Target, a bacterial MerR family transcriptional regulator: MTQTLTQTPPQSLDGEAHQQTAAGEQDTEQDTAYDIAEVAALTGLTPHTLRYYERAGLVRSPRRDATGRRRYDDRDLSWLRFLTRLRSTGMPIRVVRDYVELCWAGDGNEAERLEILEAHRDVLRERLAQAQHDLEHIDLKIALYRKALP

Starting design, a 67-residue minibinder: MSPSLYDRVRNLDKAFLDRIAGLPDEEFDRKADAFVRFLDENEEELDPGSGLTAEELYDRLFRRRRR

The predicted pose of the binder on its target:
């Protein structure tokens, strides 16, 4: 339960993602509260990206304080870190939204979640294969120049 | 989704955020909502095979803004 040695997203967050959506209703006492600038700094996002994620449906709207400013808790922060990892792998926002909706729908749709992740893995594998092919072409050019040099 | 459509949508996401950076909050929220709907409603035009460039797609979304 403690040994998340790597930042491989699917293994470390599945149970947390489900509990985050369920626990949001009871988080009033345990949570550290952050404003949007603090969350942006902690996640490496900008405040505009955070607002975009909210508008795009990737995060639930955070609580608002008495002055109307967004207040995030630790569960919001954990969720945002998970999303940032998915986005950093190049997953399009529409695909991330589909995945997020399954997480919020609760248990029983793990097969659908897996299908999304497997499709993304296949896209990544194809991009890697193309990059390797491109590298081989460059290597051939380099070899030709090396032969032509004294 | 094809790998080339995948990359196009990711690039549109990034360019969109850059383009609306600095707008007042209410206008930002309206444009973000409009952009999400645009992505959902224009899948065929988003395909690179459509012949439309990213700039042409953004012009369709933001054309009224220039007037």
């Amino acid at each position: 339960m403690t040994q998340t040695l790597t930042q491989t997203p699917p293994q470390s967050l599945d149970g947390e993602a489900h509990q985050q959506t369920a626990a949001g209703e009871q988080d009033t006492e345990q949570d550290t509260a952050y404003d949007i600038a603090e969350v942006a700094a902690l996640t490496g996002l900008t405040p505009h990206t955070l607002r975009y994620y909210e508008r795009a449906g990737l995060v639930r709207s955070p609580r608002r304080d008495a002055t109307g400013r967004r207040r995030y808790d630790d569960r919001d922060l954990s969720w945002l870190r998970f999303l940032t990892r998915l986005r950093s792998t190049g997953m399009p926002i529409r695909v991330v939204r589909d995945y997020v909706e399954l997480c919020w729908a609760g248990d029983g749709n793990e097969a659908e979640r897996l299908e999304i992740l497997e499709a993304h893995r296949d896209v990544l594998r194809e991009r890697l294969a193309q990059a390797q092919h491109d590298l081989e072409h460059i290597d051939l050019k380099i070899a030709l120049y090396r032969k032509a040099l004294p | 989704m094809s790998p080339s459509l995948y990359d196009r949508v990711r690039n549109l996401d990034k360019a969109f955020l850059d383009r609306i950076a600095g707008l007042p909050d209410e206008e930002f929220d309206r444009k973000a909502d409009a952009f999400v709907r645009f992505l959902d409603e224009n899948e065929e035009e988003l395909d690179p095979g459509s012949g439309l460039t990213a700039e042409e797609l953004y012009d369709r979304l933001f054309r009224r803004r220039r007037r």

The site on the target includes the helical residues H48, T49, R51, Y52, R55, A56, R87, I93, R94, V95, R97, H120, V123, E126 and R127, together with the loop residues G90, M91 and P92. Every structure and binding outcome here is computed, and none is measured. The starting design cannot be placed reliably on the target. Each step applies substitutions to the binder and compares the result with the running best.

## Step 1: D13E

For the D13E variant, the predicted strength of binding grows sharply. The binder now takes a defined position, with E13 in helix 1 lying against target Y52, hydrogen-bonding to it and forming a salt bridge with target R87. Glutamate has the same charge as aspartate but is one methylene longer, which probably lets it reach both partners. This variant becomes the running best.

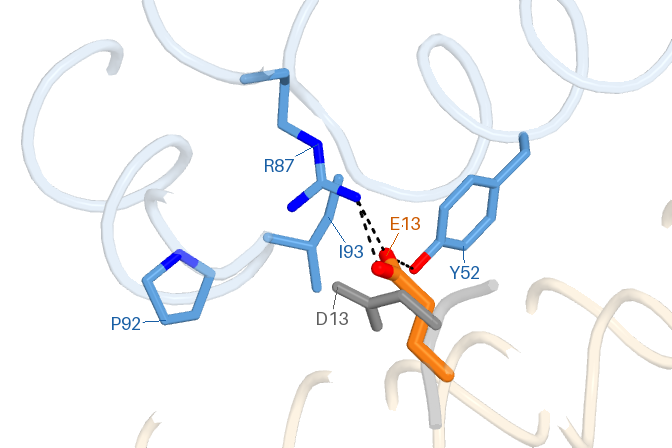
D13E beside target Y52, R87, P92 and I93, with the old side chain in gray, the new one in orange and target residues in blue. Each close-up shows one of several predicted models, with close polar atoms joined by dashes; the text counts only contacts that most of the models share.

## Step 2: V9I/F28T

All told, V9I/F28T is predicted to bind the target more strongly. In helix 1, V9 only grazes target P92, whereas the longer I9 rests against it. In helix 2, F28 contacts target H48, R51 and Y52; the smaller T28 gives up Y52, keeps the other two and hydrogen-bonds to H48.

Binder F16 now meets Y52, and backbone hydrogen bonds to H48 come from binder I20 and L23 in place of A21. Removing the ring may let this region settle differently, but neither substitution can take the credit alone. Both are carried forward.

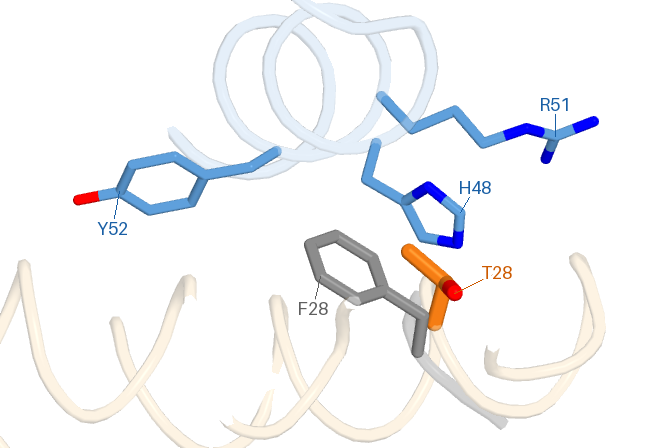
F28T with target H48, R51 and Y52.

## Step 3: P3A/R10A

The P3A/R10A mutant is classed as affinity-enhancing in the prediction. Both positions lie in helix 1. P3 contacts target V123 and E126 and makes a backbone hydrogen bond to R127, while A3 keeps only E126. R10 holds its positive charge close to target R127, and A10 has no lasting target contact. Relief of that repulsion is a plausible source of the gain, although the pair is not tested separately. Both join the running best.

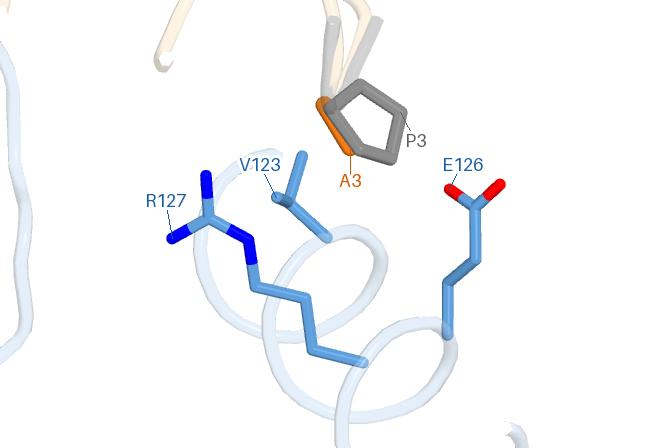
P3A with target V123, E126 and R127.

## Step 4: A21G/T28N

When introduced into this binder, A21G/T28N impairs predicted binding. Loop residue A21 only brushes target H48, and G21 makes a backbone hydrogen bond to it. However, N28 hardly reaches H48, where T28 sits against both H48 and R51. The backbone bonds from binder I20 and L23 to H48 disappear, as does the packing of binder D29 against target R55. The new bond apparently does not cover these losses, and the pair is dropped.

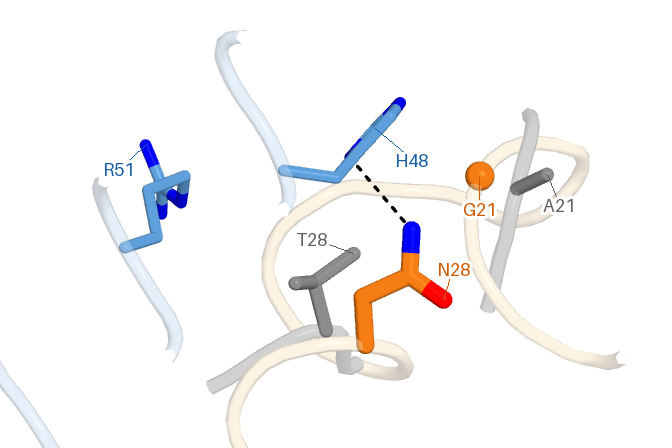
T28N and A21G with target H48 and R51.

## Step 5: A21G

For A21G alone, the computed strength of binding shrinks. Both alanine and glycine make only marginal contact with target H48, so the contacts do not explain the decline. Glycine may make the loop more flexible and costlier to order. A21 stays.

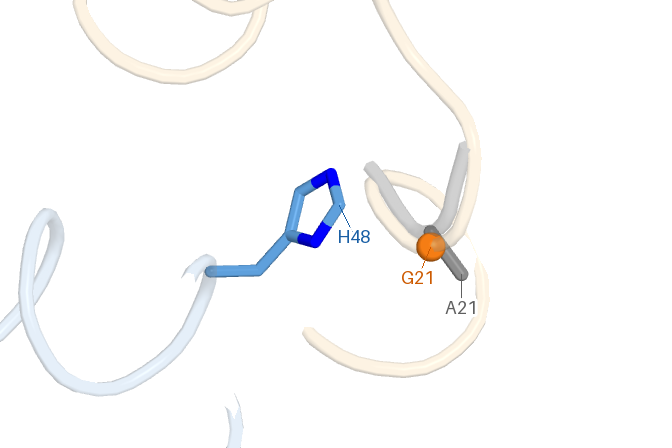
A21G with target H48.

## Step 6: A10F/A21G

Overall, A10F/A21G is expected to bind much more weakly. G21 again just skims target H48. F10, unlike alanine, lies against target R87, G90, M91 and P92. Binder E13 gains packing and a backbone hydrogen bond at target I93, and binder L17 meets target T49.

Meanwhile, E13 stops packing against target Y52, and binder Y6 loses target G90 and R127. The ring seems to shift helix 1, buying new contacts at the expense of established ones. Neither substitution is kept.

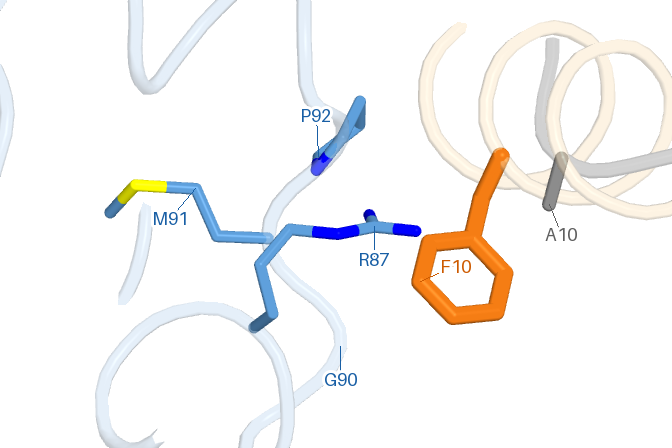
A10F with target R87, G90, M91 and P92.

## Step 7: T28N

The prediction classes T28N alone as affinity-reducing. As in step 4, N28 loses target R51 and retains only a faint contact with H48, while binder I20 and L23 lose their backbone bonds to H48. Those losses therefore do not require A21G. Threonine's compact, branched side chain probably fits here in a way that supports the neighboring backbone, and asparagine's amide does not replace it. T28 stays.

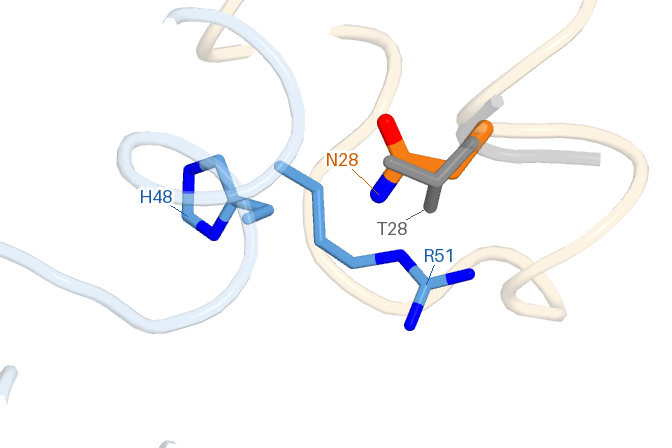
T28N with target H48 and R51.

## Step 8: A10F/A15Q

Introducing A10F/A15Q severely impairs modelled binding. Position 15, in helix 1, has no persistent target contact as either alanine or glutamine. F10 again lies across target R87, G90, M91 and P92, and binder Y6 again loses G90 and R127. Binder E13 moves toward target P92 and I93, bonding to the I93 backbone but losing its hydrogen bond to Y52. The resemblance to step 6 casts suspicion on the shared phenylalanine. The running best is unchanged.

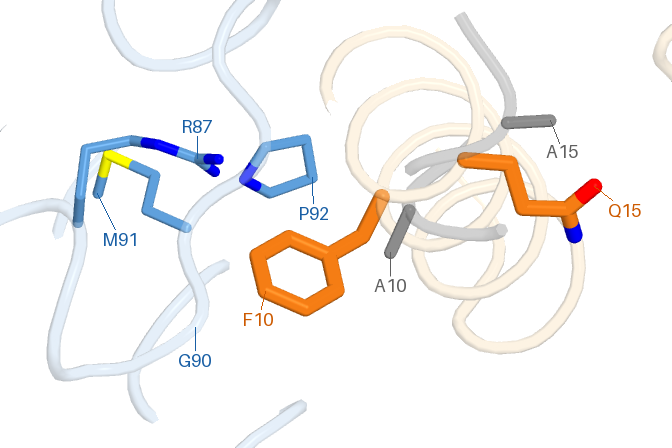
A10F and A15Q with target R87, G90, M91 and P92.

## Step 9: A10F

With A10F alone, the predicted strength of binding falls steeply. This time F10 merely grazes target R87, and the rearrangements seen in steps 6 and 8 are absent. The substitution is thus enough for a large loss, but the contacts do not show why. A bulky ring may simply be hard to accommodate beside the target's loop. A10 stays.

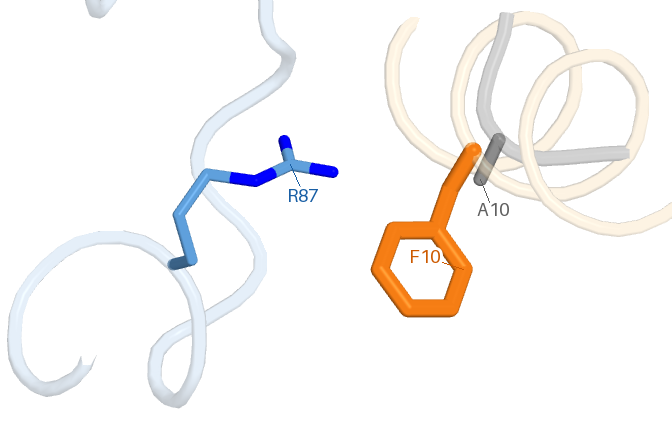
A10F with target R87.

## Step 10: E13Q/L46I

Taken together, E13Q/L46I is predicted to bind far more weakly. The binder no longer has a dependable position on the target. In the running best, L46 in helix 2 only brushes target R94, while E13 engages Y52 and R87. Glutamine keeps glutamate's length but lacks the charge for a salt bridge. That is the likelier cause, though L46I may contribute. Both are discarded.

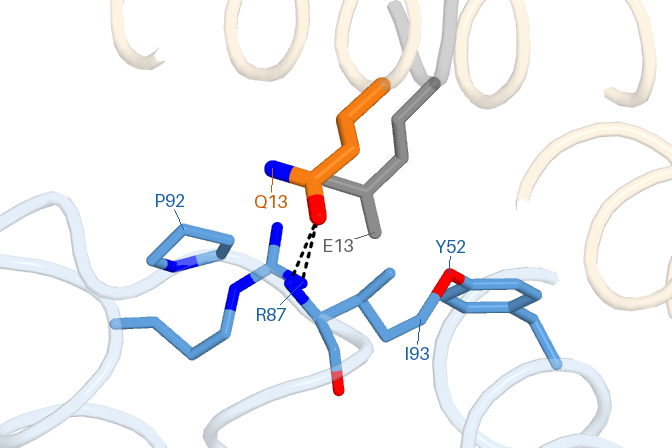
E13Q with target Y52, R87, P92 and I93.

## Step 11: A54V

A54V is classed as roughly affinity-neutral in the prediction. Position 54 lies in helix 3, and neither residue makes sustained contact with the target. The extra bulk appears to be tolerated without adding anything to the interface. The running best retains A54.

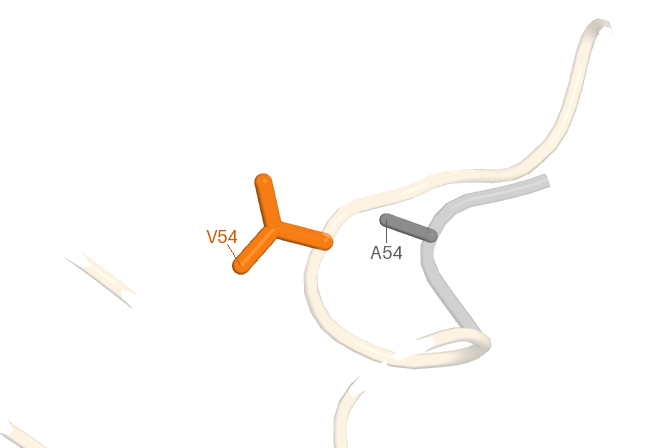
A54V, with no target residue near enough to draw.

## Step 12: F16I/D29E

In this binder, F16I/D29E greatly impairs predicted binding. F16 in helix 1 rests against target Y52, a contact that I16 does not maintain. In helix 2, E29 still lies against target R55, but its salt bridge is with R70, where D29 pairs with R51. Target H48 also loses its contact with binder T28 and its backbone bonds from I20 and L23.

Either the missing aromatic contact or the redirected acid could unsettle this region, and their effects cannot be separated. Neither is carried forward.

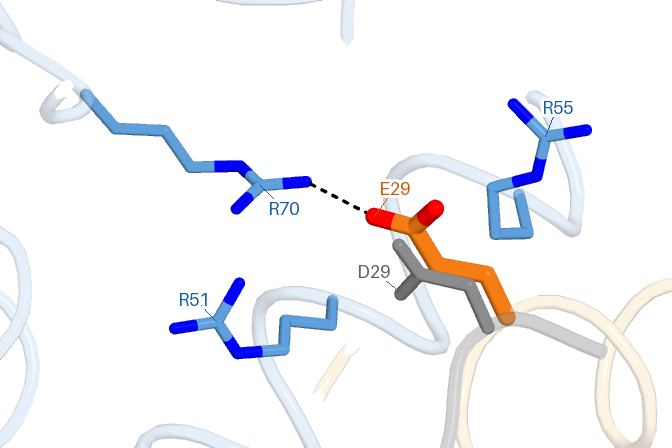
D29E with target R51, R55 and R70.

## Step 13: Y58L

For the Y58L variant, the expected strength of binding declines. Neither side chain at this helix 3 position has a stable target contact, yet binder M1 loses target V95 and binder Y6 loses target G90. The effect looks indirect: Y58 may help hold the binder's helices in the arrangement that presents its N-terminal end. Y58 stays.

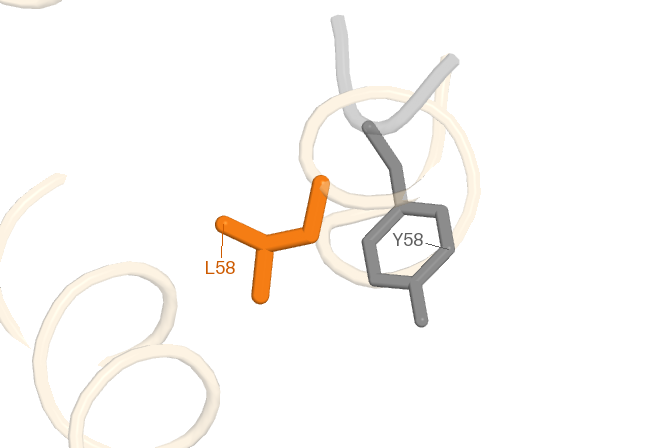
Y58L, with no target residue near enough to draw.

## Step 14: E13M

All told, E13M is predicted to bind the target much more weakly. No reliable bound arrangement emerges. Methionine is long and flexible, but it cannot reproduce glutamate's salt bridge with target R87 and is a poor hydrogen-bond partner for Y52. This single substitution suggests that reach and hydrophobic contact are insufficient without the carboxylate. E13 stays.

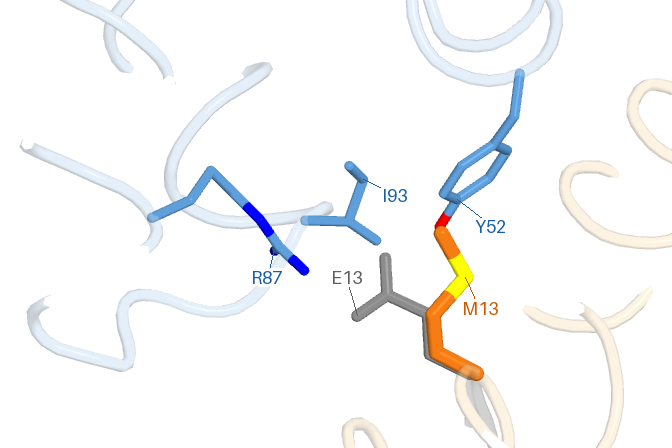
E13M laid onto the earlier design's pose, with target Y52, R87 and I93.

## Step 15: E13I/T28F

The prediction classes E13I/T28F as strongly affinity-reducing. The binder's placement is again uncertain. Isoleucine offers no polar group to target Y52 or R87, and F28 restores the starting ring where T28 fits against H48 and R51. Given step 14, losing E13 could be sufficient, so the cost of T28F is unresolved. The pair is dropped.

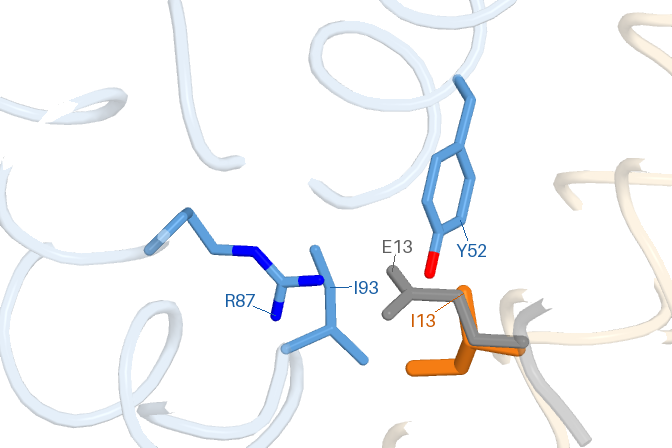
E13I laid onto the earlier design's pose, with target Y52, R87 and I93.

## Step 16: E13A/T28Y

When introduced together, E13A/T28Y sharply impairs computed binding. This variant also lacks a well-defined position on the target. Alanine has neither the reach nor the charge to engage target Y52 and R87 as E13 does. Tyrosine retains a hydroxyl at position 28 but adds considerable bulk where threonine meets target H48 and R51. Their separate effects are unknown, and neither is kept.

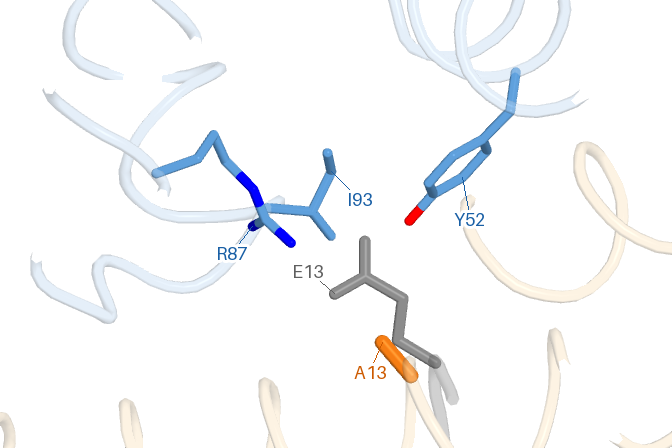
E13A laid onto the earlier design's pose, with target Y52, R87 and I93.

## The resulting design

The overall best is the design from step 3, carrying P3A/V9I/R10A/D13E/F28T. Its interface is modelled with confidence, and it is predicted to bind far better than the starting design.

Final sequence: MSASLYDRIANLEKAFLDRIAGLPDEETDRKADAFVRFLDENEEELDPGSGLTAEELYDRLFRRRRR

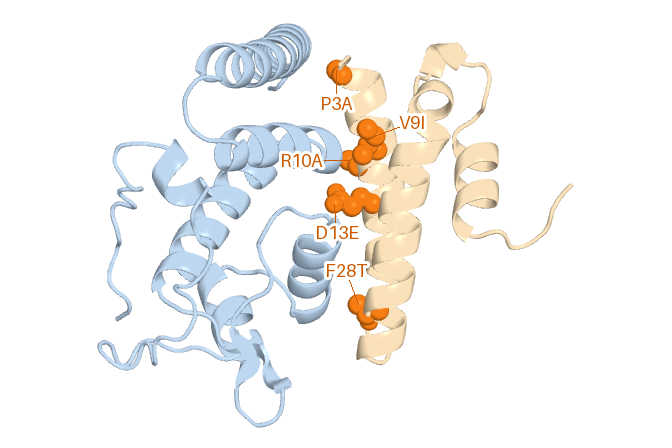
The whole final complex, with the target in pale blue, the binder in pale orange and side chains that differ from the start as orange spheres.

## What this target wants from a binder

Above all, the predictions favor glutamate at binder position 13, with the length and charge to engage both target Y52 and R87. Every variant with another residue there lacks a reliable placement. Binder F16, L17, A32 and F35 provide nonpolar surface around Y52. At target H48, the favored arrangement has a compact threonine at binder position 28, alanine at 21, and backbone hydrogen bonds from I20 and L23.

Toward the binder's N-terminus, I9 covers target P92, and Y6 contacts G90, P92, V123 and R127 while hydrogen-bonding to H120. Small, uncharged alanine is favored at position 10. Binder acids complement the target's arginines: D7 pairs with R127, D25 and D29 with R51, D33 with R55, and D40 with R97. Most of these supporting residues are not tested individually.

The predictions argue against replacing E13, and against phenylalanine at 10, glycine at 21, asparagine at 28 and the F16I/D29E combination. Positive charge near target R127 is probably also best avoided. They favor keeping Y58 as well, even though it lies away from the interface.